Designing a minibinder against a glycine cleavage system regulatory protein-like protein

The starting design is a 77-residue minibinder that lays its strands and nearby loops against a mostly beta-stranded face of the target, a glycine cleavage system regulatory protein-like protein from Candidatus Magnetoglobus multicellularis str. Araruama. All structures and effects on binding here are computed, and none is a measurement.

Target: MKNIYITTVLGPDRPDIMKSLAIVTRGRGGEWLTSKVMKLDGQFTAMMKVTIEQEVEGKLKAELEEKFKDLTFIYAEAASDKEKPLETINLVVECKDRSGLTKDINSIISGNELQVDRMDFDRYEVSGIGVAVFSAKLSISVPEGTDKETIAEYFEEMPDDVRVKLV

Starting design: MTDEERVAREMRKALKRRGIDYEVKEVHVAKPISGEVPEERRYAARILKPDGKFLYVFSSVDKDNNVDKDPLIFEVN

This is the structural model for those sequences.
């Protein structure tokens, strides 16, 4: 009988970390149904939805923890597979940097009940110009067939000059 | 043509579409404050308007060398 669960892994980044994790996982008969990977400032994290035969799940977990002692592993029950079909919309929101940007973005997200899977912030500055630009990359899960321009319009309602680009 | 020259050209086109026919004299590299290597090369220009205020144009060149044709444009109060 196969189990499905979420593996979260985090720690210092290194070359080919996802390949190394995949090799061990497949070597024990596990398979990644999906994965999400993030790297930030020399740190690495990933979440994988794993399917594996129940009898060998414990052996896979033990081998991962033995071979990757510098990483932290956390396991969770998988959510129900009853979710409606979703697709991902990727967009970039850019504007002059100011206080309250994260609050405004979160208000739009909550006010429109958006499911945000990823939100990456960057700030850029130019030596000698005296201005900074805020850039946010968002990945949003929506029902299949959702009009992408409608989603972008929610963020275009932010105050001041805001650029929203569908990717 | 350099990134700066290509970016300046597209900035001028974007400004002109907004009814703004100002010279883009200098294009500066914009760097992420985090210090991380960005996926896109970012550029900015500061333009002095006749009223003494500054207009800023922020653009990019992607990994395939495409210049952003719709850059961020804003004025500082």
């Amino acid at each position: 009988m196969k189990n499905i669960y979420i593996t979260t892994v985090l720690g210092p980044d290194r070359p080919d970390i996802m390949k190394s994790l995949a090799i061990v996982t497949r070597g024990r008969g596990g398979e990644w149904l999906t994965s999400k990977v993030m790297k930030l400032d020399g740190q690495f994290t990933a979440m994988m939805k794993v399917t594996i035969e129940q009898e060998v799940e414990g052996k896979l977990k033990a081998e991962l923890e033995e071979k990757f002692k510098d990483l932290t592993f956390i396991y969770a029950e998988a959510a129900s597979d009853k979710e409606k079909p979703l697709e991902t919309i990727n967009l970039v929101v850019e504007c002059k940097d100011r206080s309250g940007l994260t609050k405004d973005i979160n208000s739009i997200i909550s006010g429109n009940e958006l499911q945000v899977d990823r939100m990456d912030f960057d700030r850029y500055e130019v030596s000698g110009i005296g201005v900074a630009v805020f850039s946010a990359k968002l990945s949003i899960s929506v029902p299949e067939g959702t009009d992408k321009e409608t989603i972008a319009e929610y963020f275009e309602e932010m105050p001041d000059d805001v650029r929203v680009k569908l990717v | 043509m350099t990134d700066e020259e290509r970016v300046a050209r597209e900035m001028r086109k974007a400004l002109k579409r907004r009814g703004i026919d100002y010279e883009v004299k200098e294009v500066h590299v914009a760097k992420p404050i985090s210090g991380e290597v960005p996926e896109e090369r970012r550029y900015a220009a500061r333009i002095l308007k006749p009223d003494g205020k500054f207009l800023y144009v922020f653009s990019s060149v992607d990994k395939d060398n495409n210049v952003d044709k719709d850059p961020l444009i804003f004025e500082v109060n």

The binder's F58, L72 and F74 gather around the target's V133, while H28, A44, R46 and Y56 cover a nonpolar stretch formed by the target's V126, I129 and V131. Salt bridges join binder E39, R42 and D68 to target K137, E94 and R163, respectively. Below, residues numbered up to 77 are the binder's and higher numbers are the target's. Each design is made from and compared with the template, the best design so far.

1. The mutation is K to Q at position 69, a loop site with no lasting target contact. Predicted binding is essentially unchanged, and the template stays. Q69 makes no steady contact either, which probably explains why the charge matters so little.

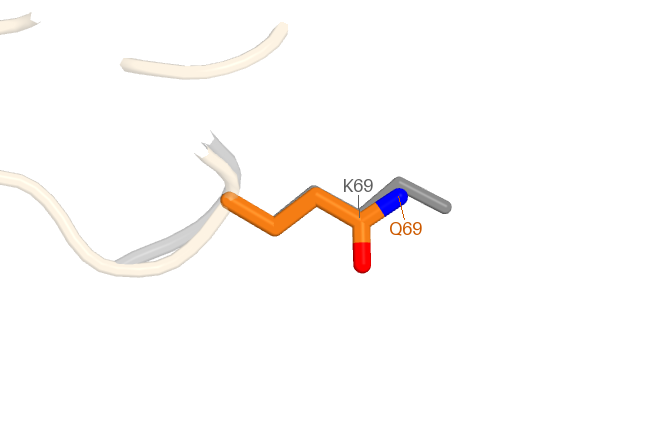
K to Q at position 69, with no target residue near enough to draw; close-ups show old side chains in gray, new ones in orange and target residues in blue. Each close-up shows one of several predicted models, with close polar atoms joined by dashes; the text goes by what most predictions agree on, which may be fewer bonds.

2. This design combines A to M at position 30 with L to M at position 72. A30 only grazes Y124, E125 and V126, while L72, in the fourth strand, rests on E94, C95, V133 and R163. Predicted binding is weaker, so neither is kept. M30 packs against Y124, E125, V126 and V133, but M72 lets go of C95 and V133, and F58 and F74 lose contact with Y124 and V133, respectively. The methionines may disturb the central packing.

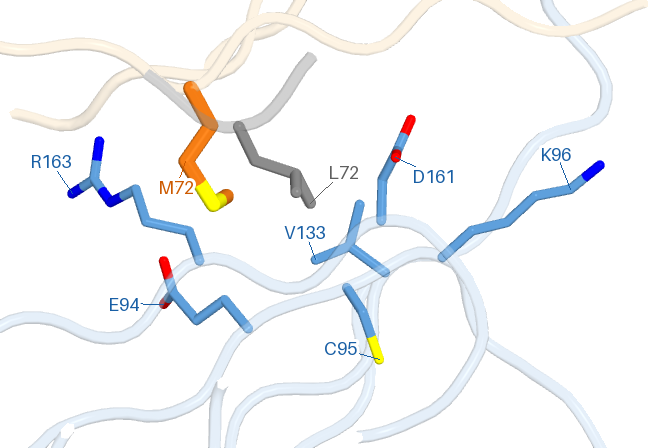
L to M at position 72, with target E94, C95, K96, V133, D161 and R163.

3. Next come H to E at position 28 and D to E at position 68. H28, in the first strand, lies against V126 and I129, and the loop residue D68 pairs with R163. Predicted affinity is higher, and this becomes the template. E28 keeps only V126, while E68 packs against and forms salt bridges with both R163 and K165. Glutamate's extra reach is a plausible cause, though the two mutations cannot be separated.

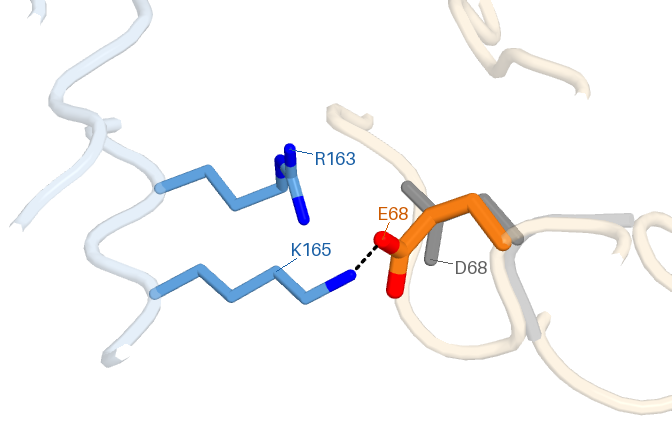
D to E at position 68, with target R163 and K165.

4. In the template, loop residue E40 forms a salt bridge with K137. The mutation E to I at position 40 is disfavored by the calculation and is dropped. I40 finds no steady partner, and a backbone hydrogen bond between S34 and R123 also disappears. A nonpolar side chain apparently has little to offer beside this lysine.

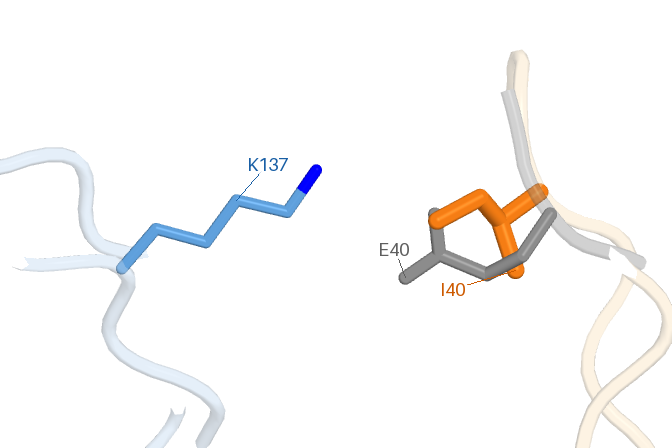
E to I at position 40, with target K137.

5. Here R to G at position 46 accompanies K in place of E at position 68. R46, in the second strand, just brushes I129, and E68 bridges R163 and K165. Predicted binding is much weaker, and both are discarded. G46 has no steady contact, and K68 pairs with E94 instead. Placing a positive charge near two basic residues is probably costly, although glycine could also destabilize the strand.

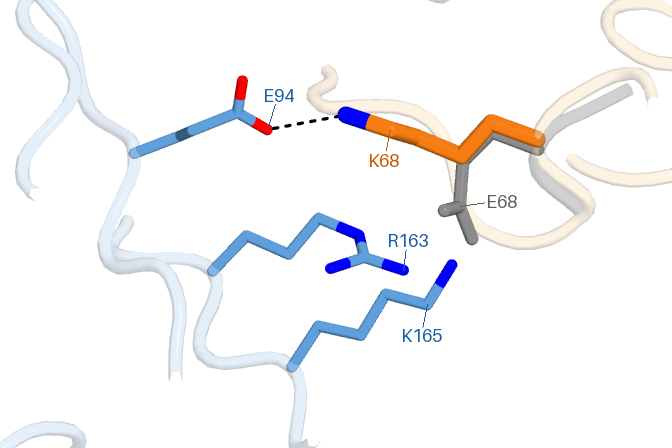
E to K at position 68, with target E94, R163 and K165.

6. The mutation A to S at position 44 alters a second-strand residue that sits against V126. It is predicted to be harmless but brings no gain, so the template stands. S44 still touches V126, and K137 trades E40 for E39 as its partner. Serine seems small enough to fit the same space.

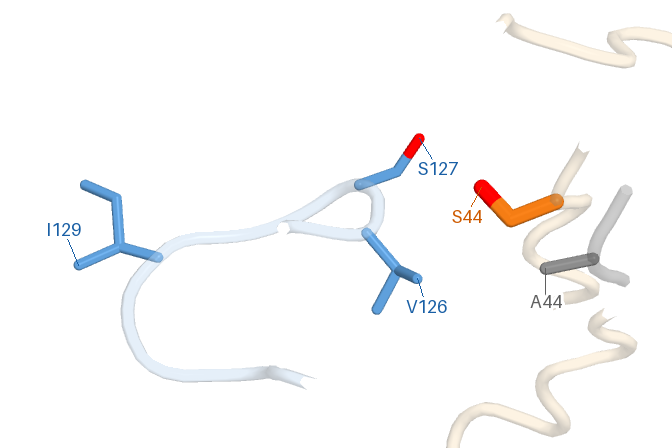
A to S at position 44, with target V126, S127 and I129.

7. This design has R to M at position 42 and F to V at position 74. In the template, R42 pairs with D122, packs against Y124, hydrogen-bonds to S135 and lies near the like-charged K137. F74, in the fourth strand, contacts K96, V131, V133 and D161. The predicted effect is strongly negative, and neither is kept. The model cannot place the binder reliably, so there are no new contacts to read. Losing the large ring, the arginine's polar bonds, or both could be responsible.

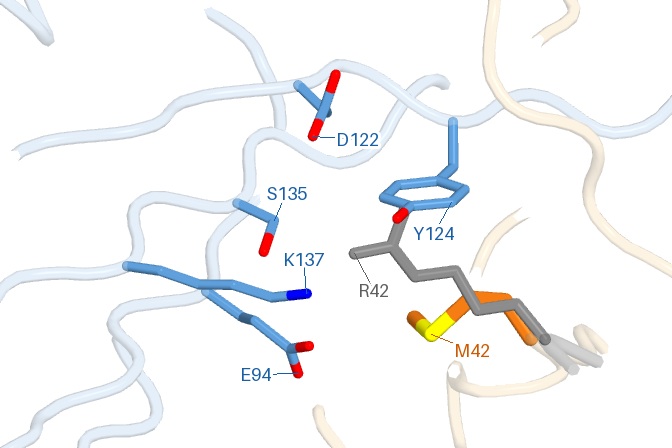
R to M at position 42, with target E94, D122, Y124, S135 and K137.

8. The mutations are S to Y at position 34 and F to W at position 74. S34, in a loop, shares a backbone hydrogen bond with R123, and F74 spans K96, V131, V133 and D161. Predicted affinity is lower, and the template is retained. W74 keeps the same partners, whereas Y34 loses the hydrogen bond and only skims D122. The E40 salt bridge goes too. Added bulk at either site may shift the fit.

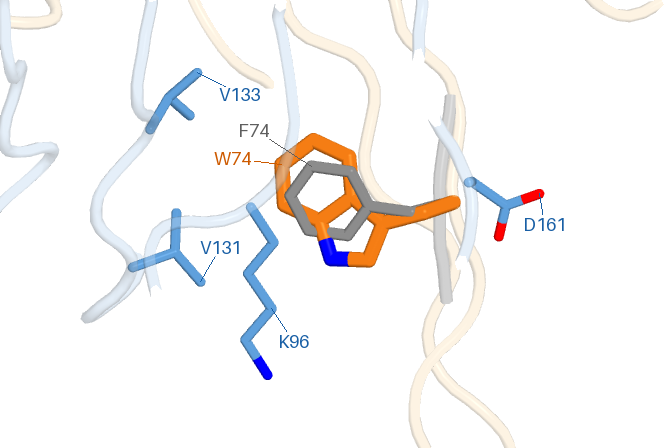
F to W at position 74, with target K96, V131, V133 and D161.

9. E to A at position 68 replaces the acid that pairs with R163 and K165. The calculation strongly disfavors it, so E68 stays. A68 hardly reaches R163, and the more distant salt bridges of E40 and R42 are lost as well. As a lone mutation, this is good evidence that the glutamate helps anchor the modelled complex.

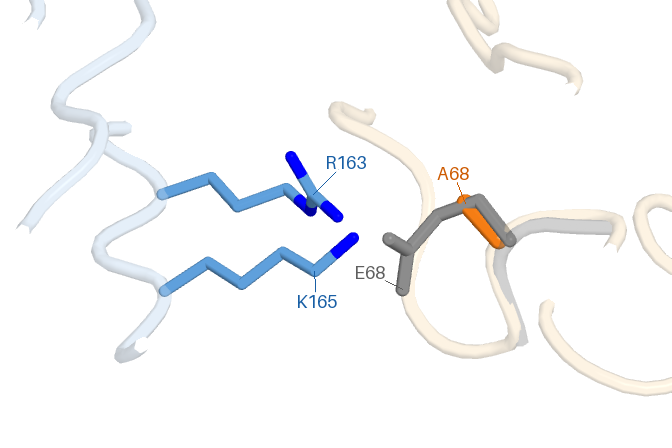
E to A at position 68, with target R163 and K165.

10. R to H at position 42 is paired with F to Q at position 74. R42 engages D122, Y124 and S135, and F74 covers V131, V133 and their neighbors K96 and D161. Predicted binding is far weaker, and the pair is rejected. As in design 7, no dependable binding arrangement emerges. Polar glutamine is probably a poor cover for two valines, but histidine may share the blame.

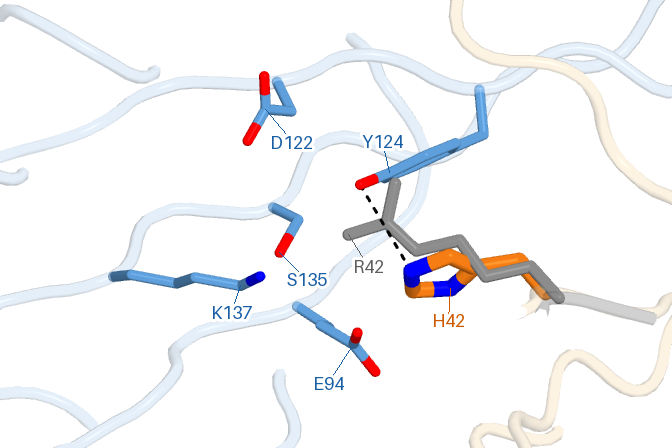
R to H at position 42, with target E94, D122, Y124, S135 and K137.

11. This design makes E to I at position 28 and F to D at position 58. E28 touches V126, and F58, in the third strand, lies on Y124, V131 and V133. The combination is predicted to be harmful and is set aside. I28 has only glancing contact with I129, as does D58 with V133. A short, charged side chain likely suits this hydrophobic patch poorly, although both sites lose packing.

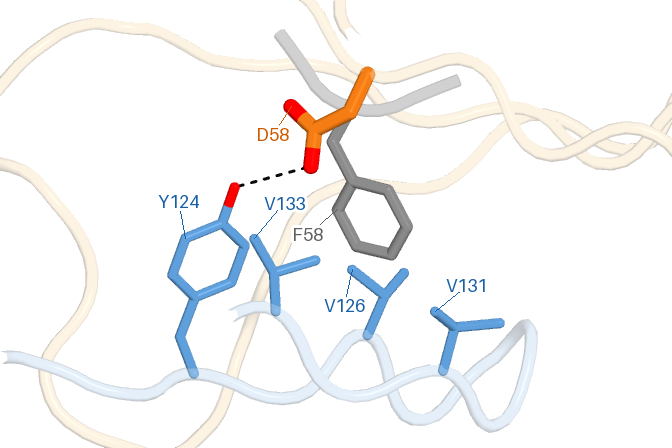
F to D at position 58, with target Y124, V126, V131 and V133.

12. Now S to A at position 59 joins E to K at position 75. S59, in the third strand, has no stable target contact, and loop residue E75 barely meets D161. Predicted binding is stronger, making this the new template. A59 stays out of contact, K75 hydrogen-bonds to D161 through its backbone, and E28 gains hydrogen bonds to the backbone of S127 and G128. Removing a negative charge near D161 may help, though an indirect contribution from A59 is possible.

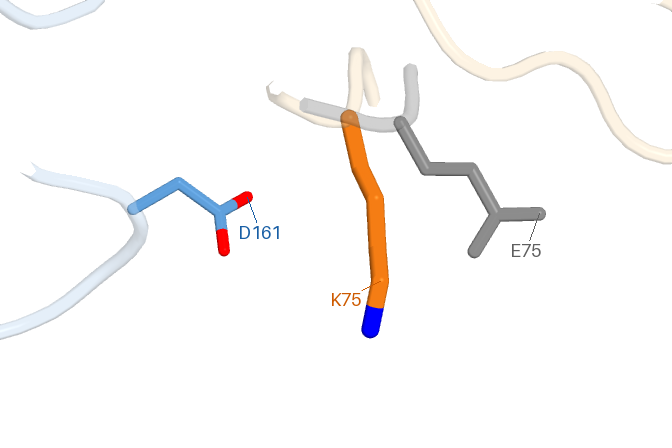
E to K at position 75, with target D161.

13. The mutation is R to F at position 42. In this template the arginine pairs with E94, packs against Y124 and sits near the like-charged R163. Predicted affinity is about the same, and R42 is retained. F42 keeps the Y124 packing, so the lost salt bridge may be offset by relief from repulsion. This hints that losing F74 mattered more in designs 7 and 10, although those used another template and other replacements for R42.

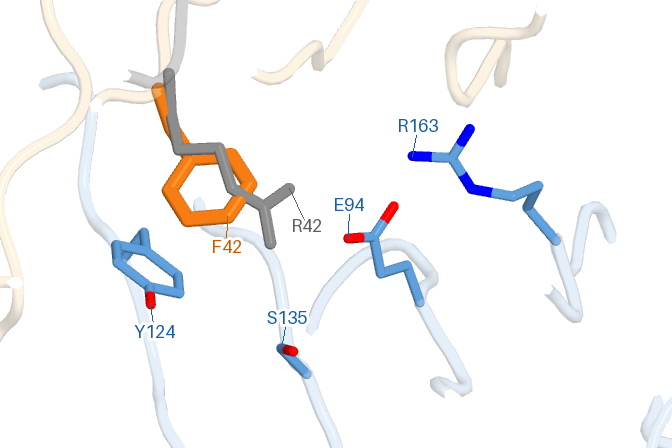
R to F at position 42, with target E94, Y124, S135 and R163.

14. E to D at position 39 comes with F to Q at position 58. E39, in a loop, pairs with K137, and F58 packs against E94, Y124 and V133. The predicted effect is negative, so the template holds. D39 preserves the salt bridge, but Q58 leaves Y124 and only brushes E94 and V133. The missing aromatic packing is the likelier cause.

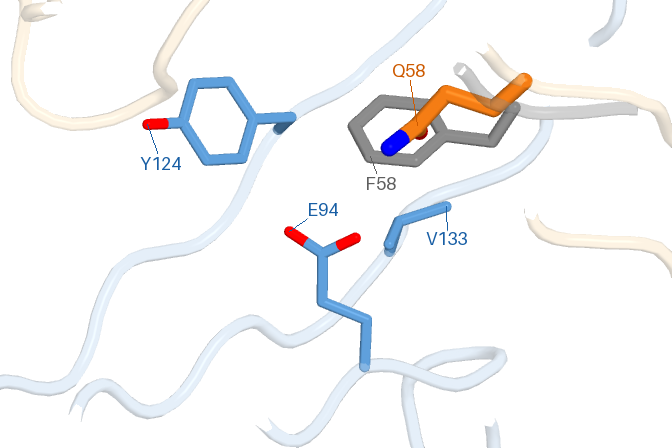
F to Q at position 58, with target E94, Y124 and V133.

15. I to M at position 33 changes a loop residue that lies against R123 and E125 and shares a backbone hydrogen bond with R123. The calculation favors it, and it is carried into the template. M33 has the same contacts, so they alone do not explain the gain. Its unbranched side chain may let the loop settle, since S34 now hydrogen-bonds to D122 and A30 packs against Y124.

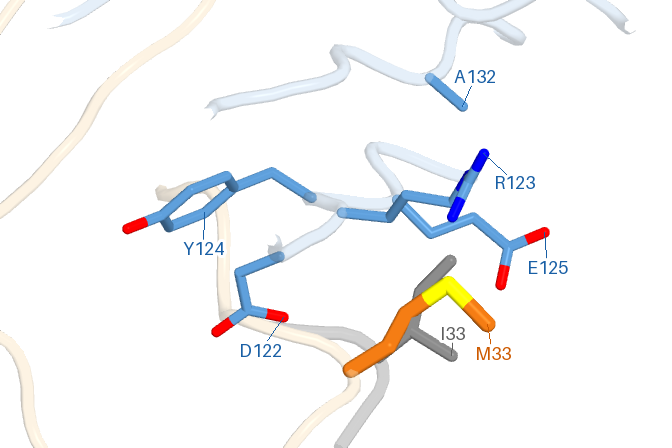
I to M at position 33, with target D122, R123, Y124, E125 and A132.

16. The mutations are E to N at position 28 and A to F at position 44. E28 now packs against V126 and I129 and hydrogen-bonds to the backbone of G128 and I129, while A44 touches V126. Predicted affinity is much lower, and neither is adopted. N28 loses steady contact, F44 still meets V126, and R46 and Y56 slip off I129 and V131. Asparagine may be too short, the ring too bulky, or both.

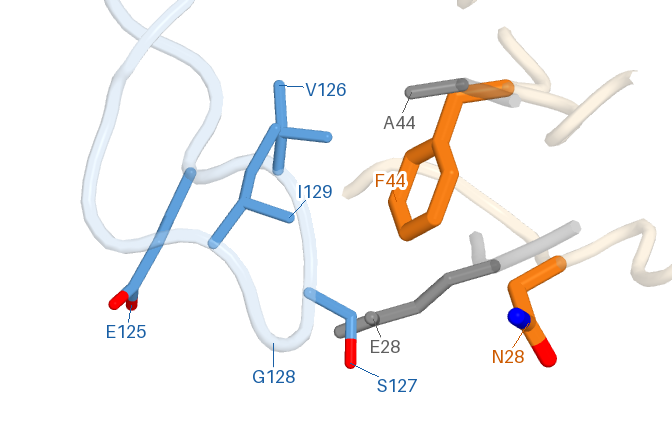
A to F at position 44 and E to N at position 28, with target E125, V126, S127, G128 and I129.

17. This design pairs E to K at position 28 with F to M at position 58. E28 holds the target's loop at G128 and I129, and F58 rests on E94, Y124 and V133. The pair is predicted to be very harmful and is not kept. K28 merely grazes S127, while M58 retains Y124 and V133. Lysine cannot accept hydrogen bonds as glutamate does, which may be the main loss, though methionine could contribute.

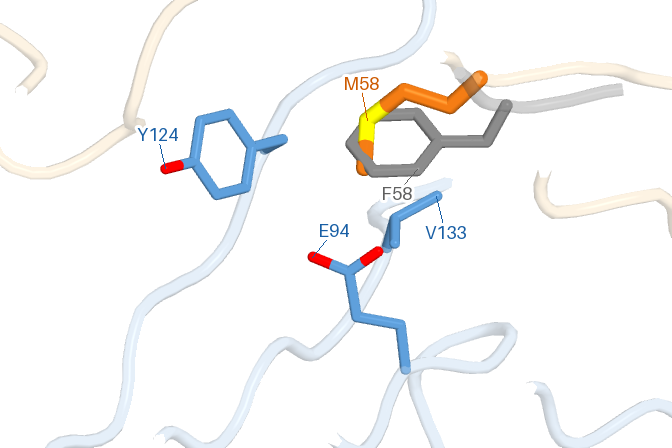
F to M at position 58, with target E94, Y124 and V133.

The best overall is design 15, which carries H to E at position 28, I to M at position 33, S to A at position 59, D to E at position 68 and E to K at position 75. Its predicted binding is much stronger than that of the start, and its interface is modelled with confidence.

Final design: MTDEERVAREMRKALKRRGIDYEVKEVEVAKPMSGEVPEERRYAARILKPDGKFLYVFASVDKDNNVEKDPLIFKVN

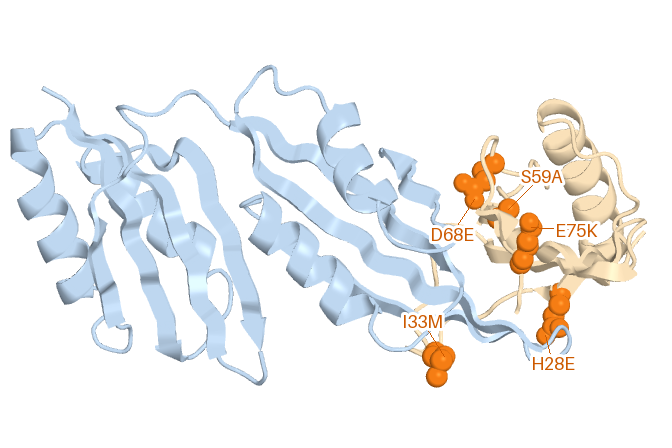
The whole final complex, with the target in pale blue, the binder in pale orange and side chains that differ from the start as orange spheres.

For this target, the predictions favor a hydrophobic center, with F58 on Y124 and V133, L72 against E94, C95 and R163, and F74 over V131 and V133. Every design that replaces one of these has weaker predicted binding, though each also carries a second mutation. The clearest single requirement is an acid at position 68, where glutamate reaches both R163 and K165.

Around the edges, the predictions favor methionine at position 33 along R123 and E125, glutamate at position 40, and, less certainly, glutamate at position 28 for the target's loop backbone and K75 together with A59. Position 44 accepts alanine or serine beside V126, position 42 accepts arginine or phenylalanine against Y124, and position 69 tolerates glutamine. They argue against removing or reversing the charge at position 68, putting polar or much smaller side chains at positions 58 and 74, and, more tentatively, adding bulk at positions 34 and 44.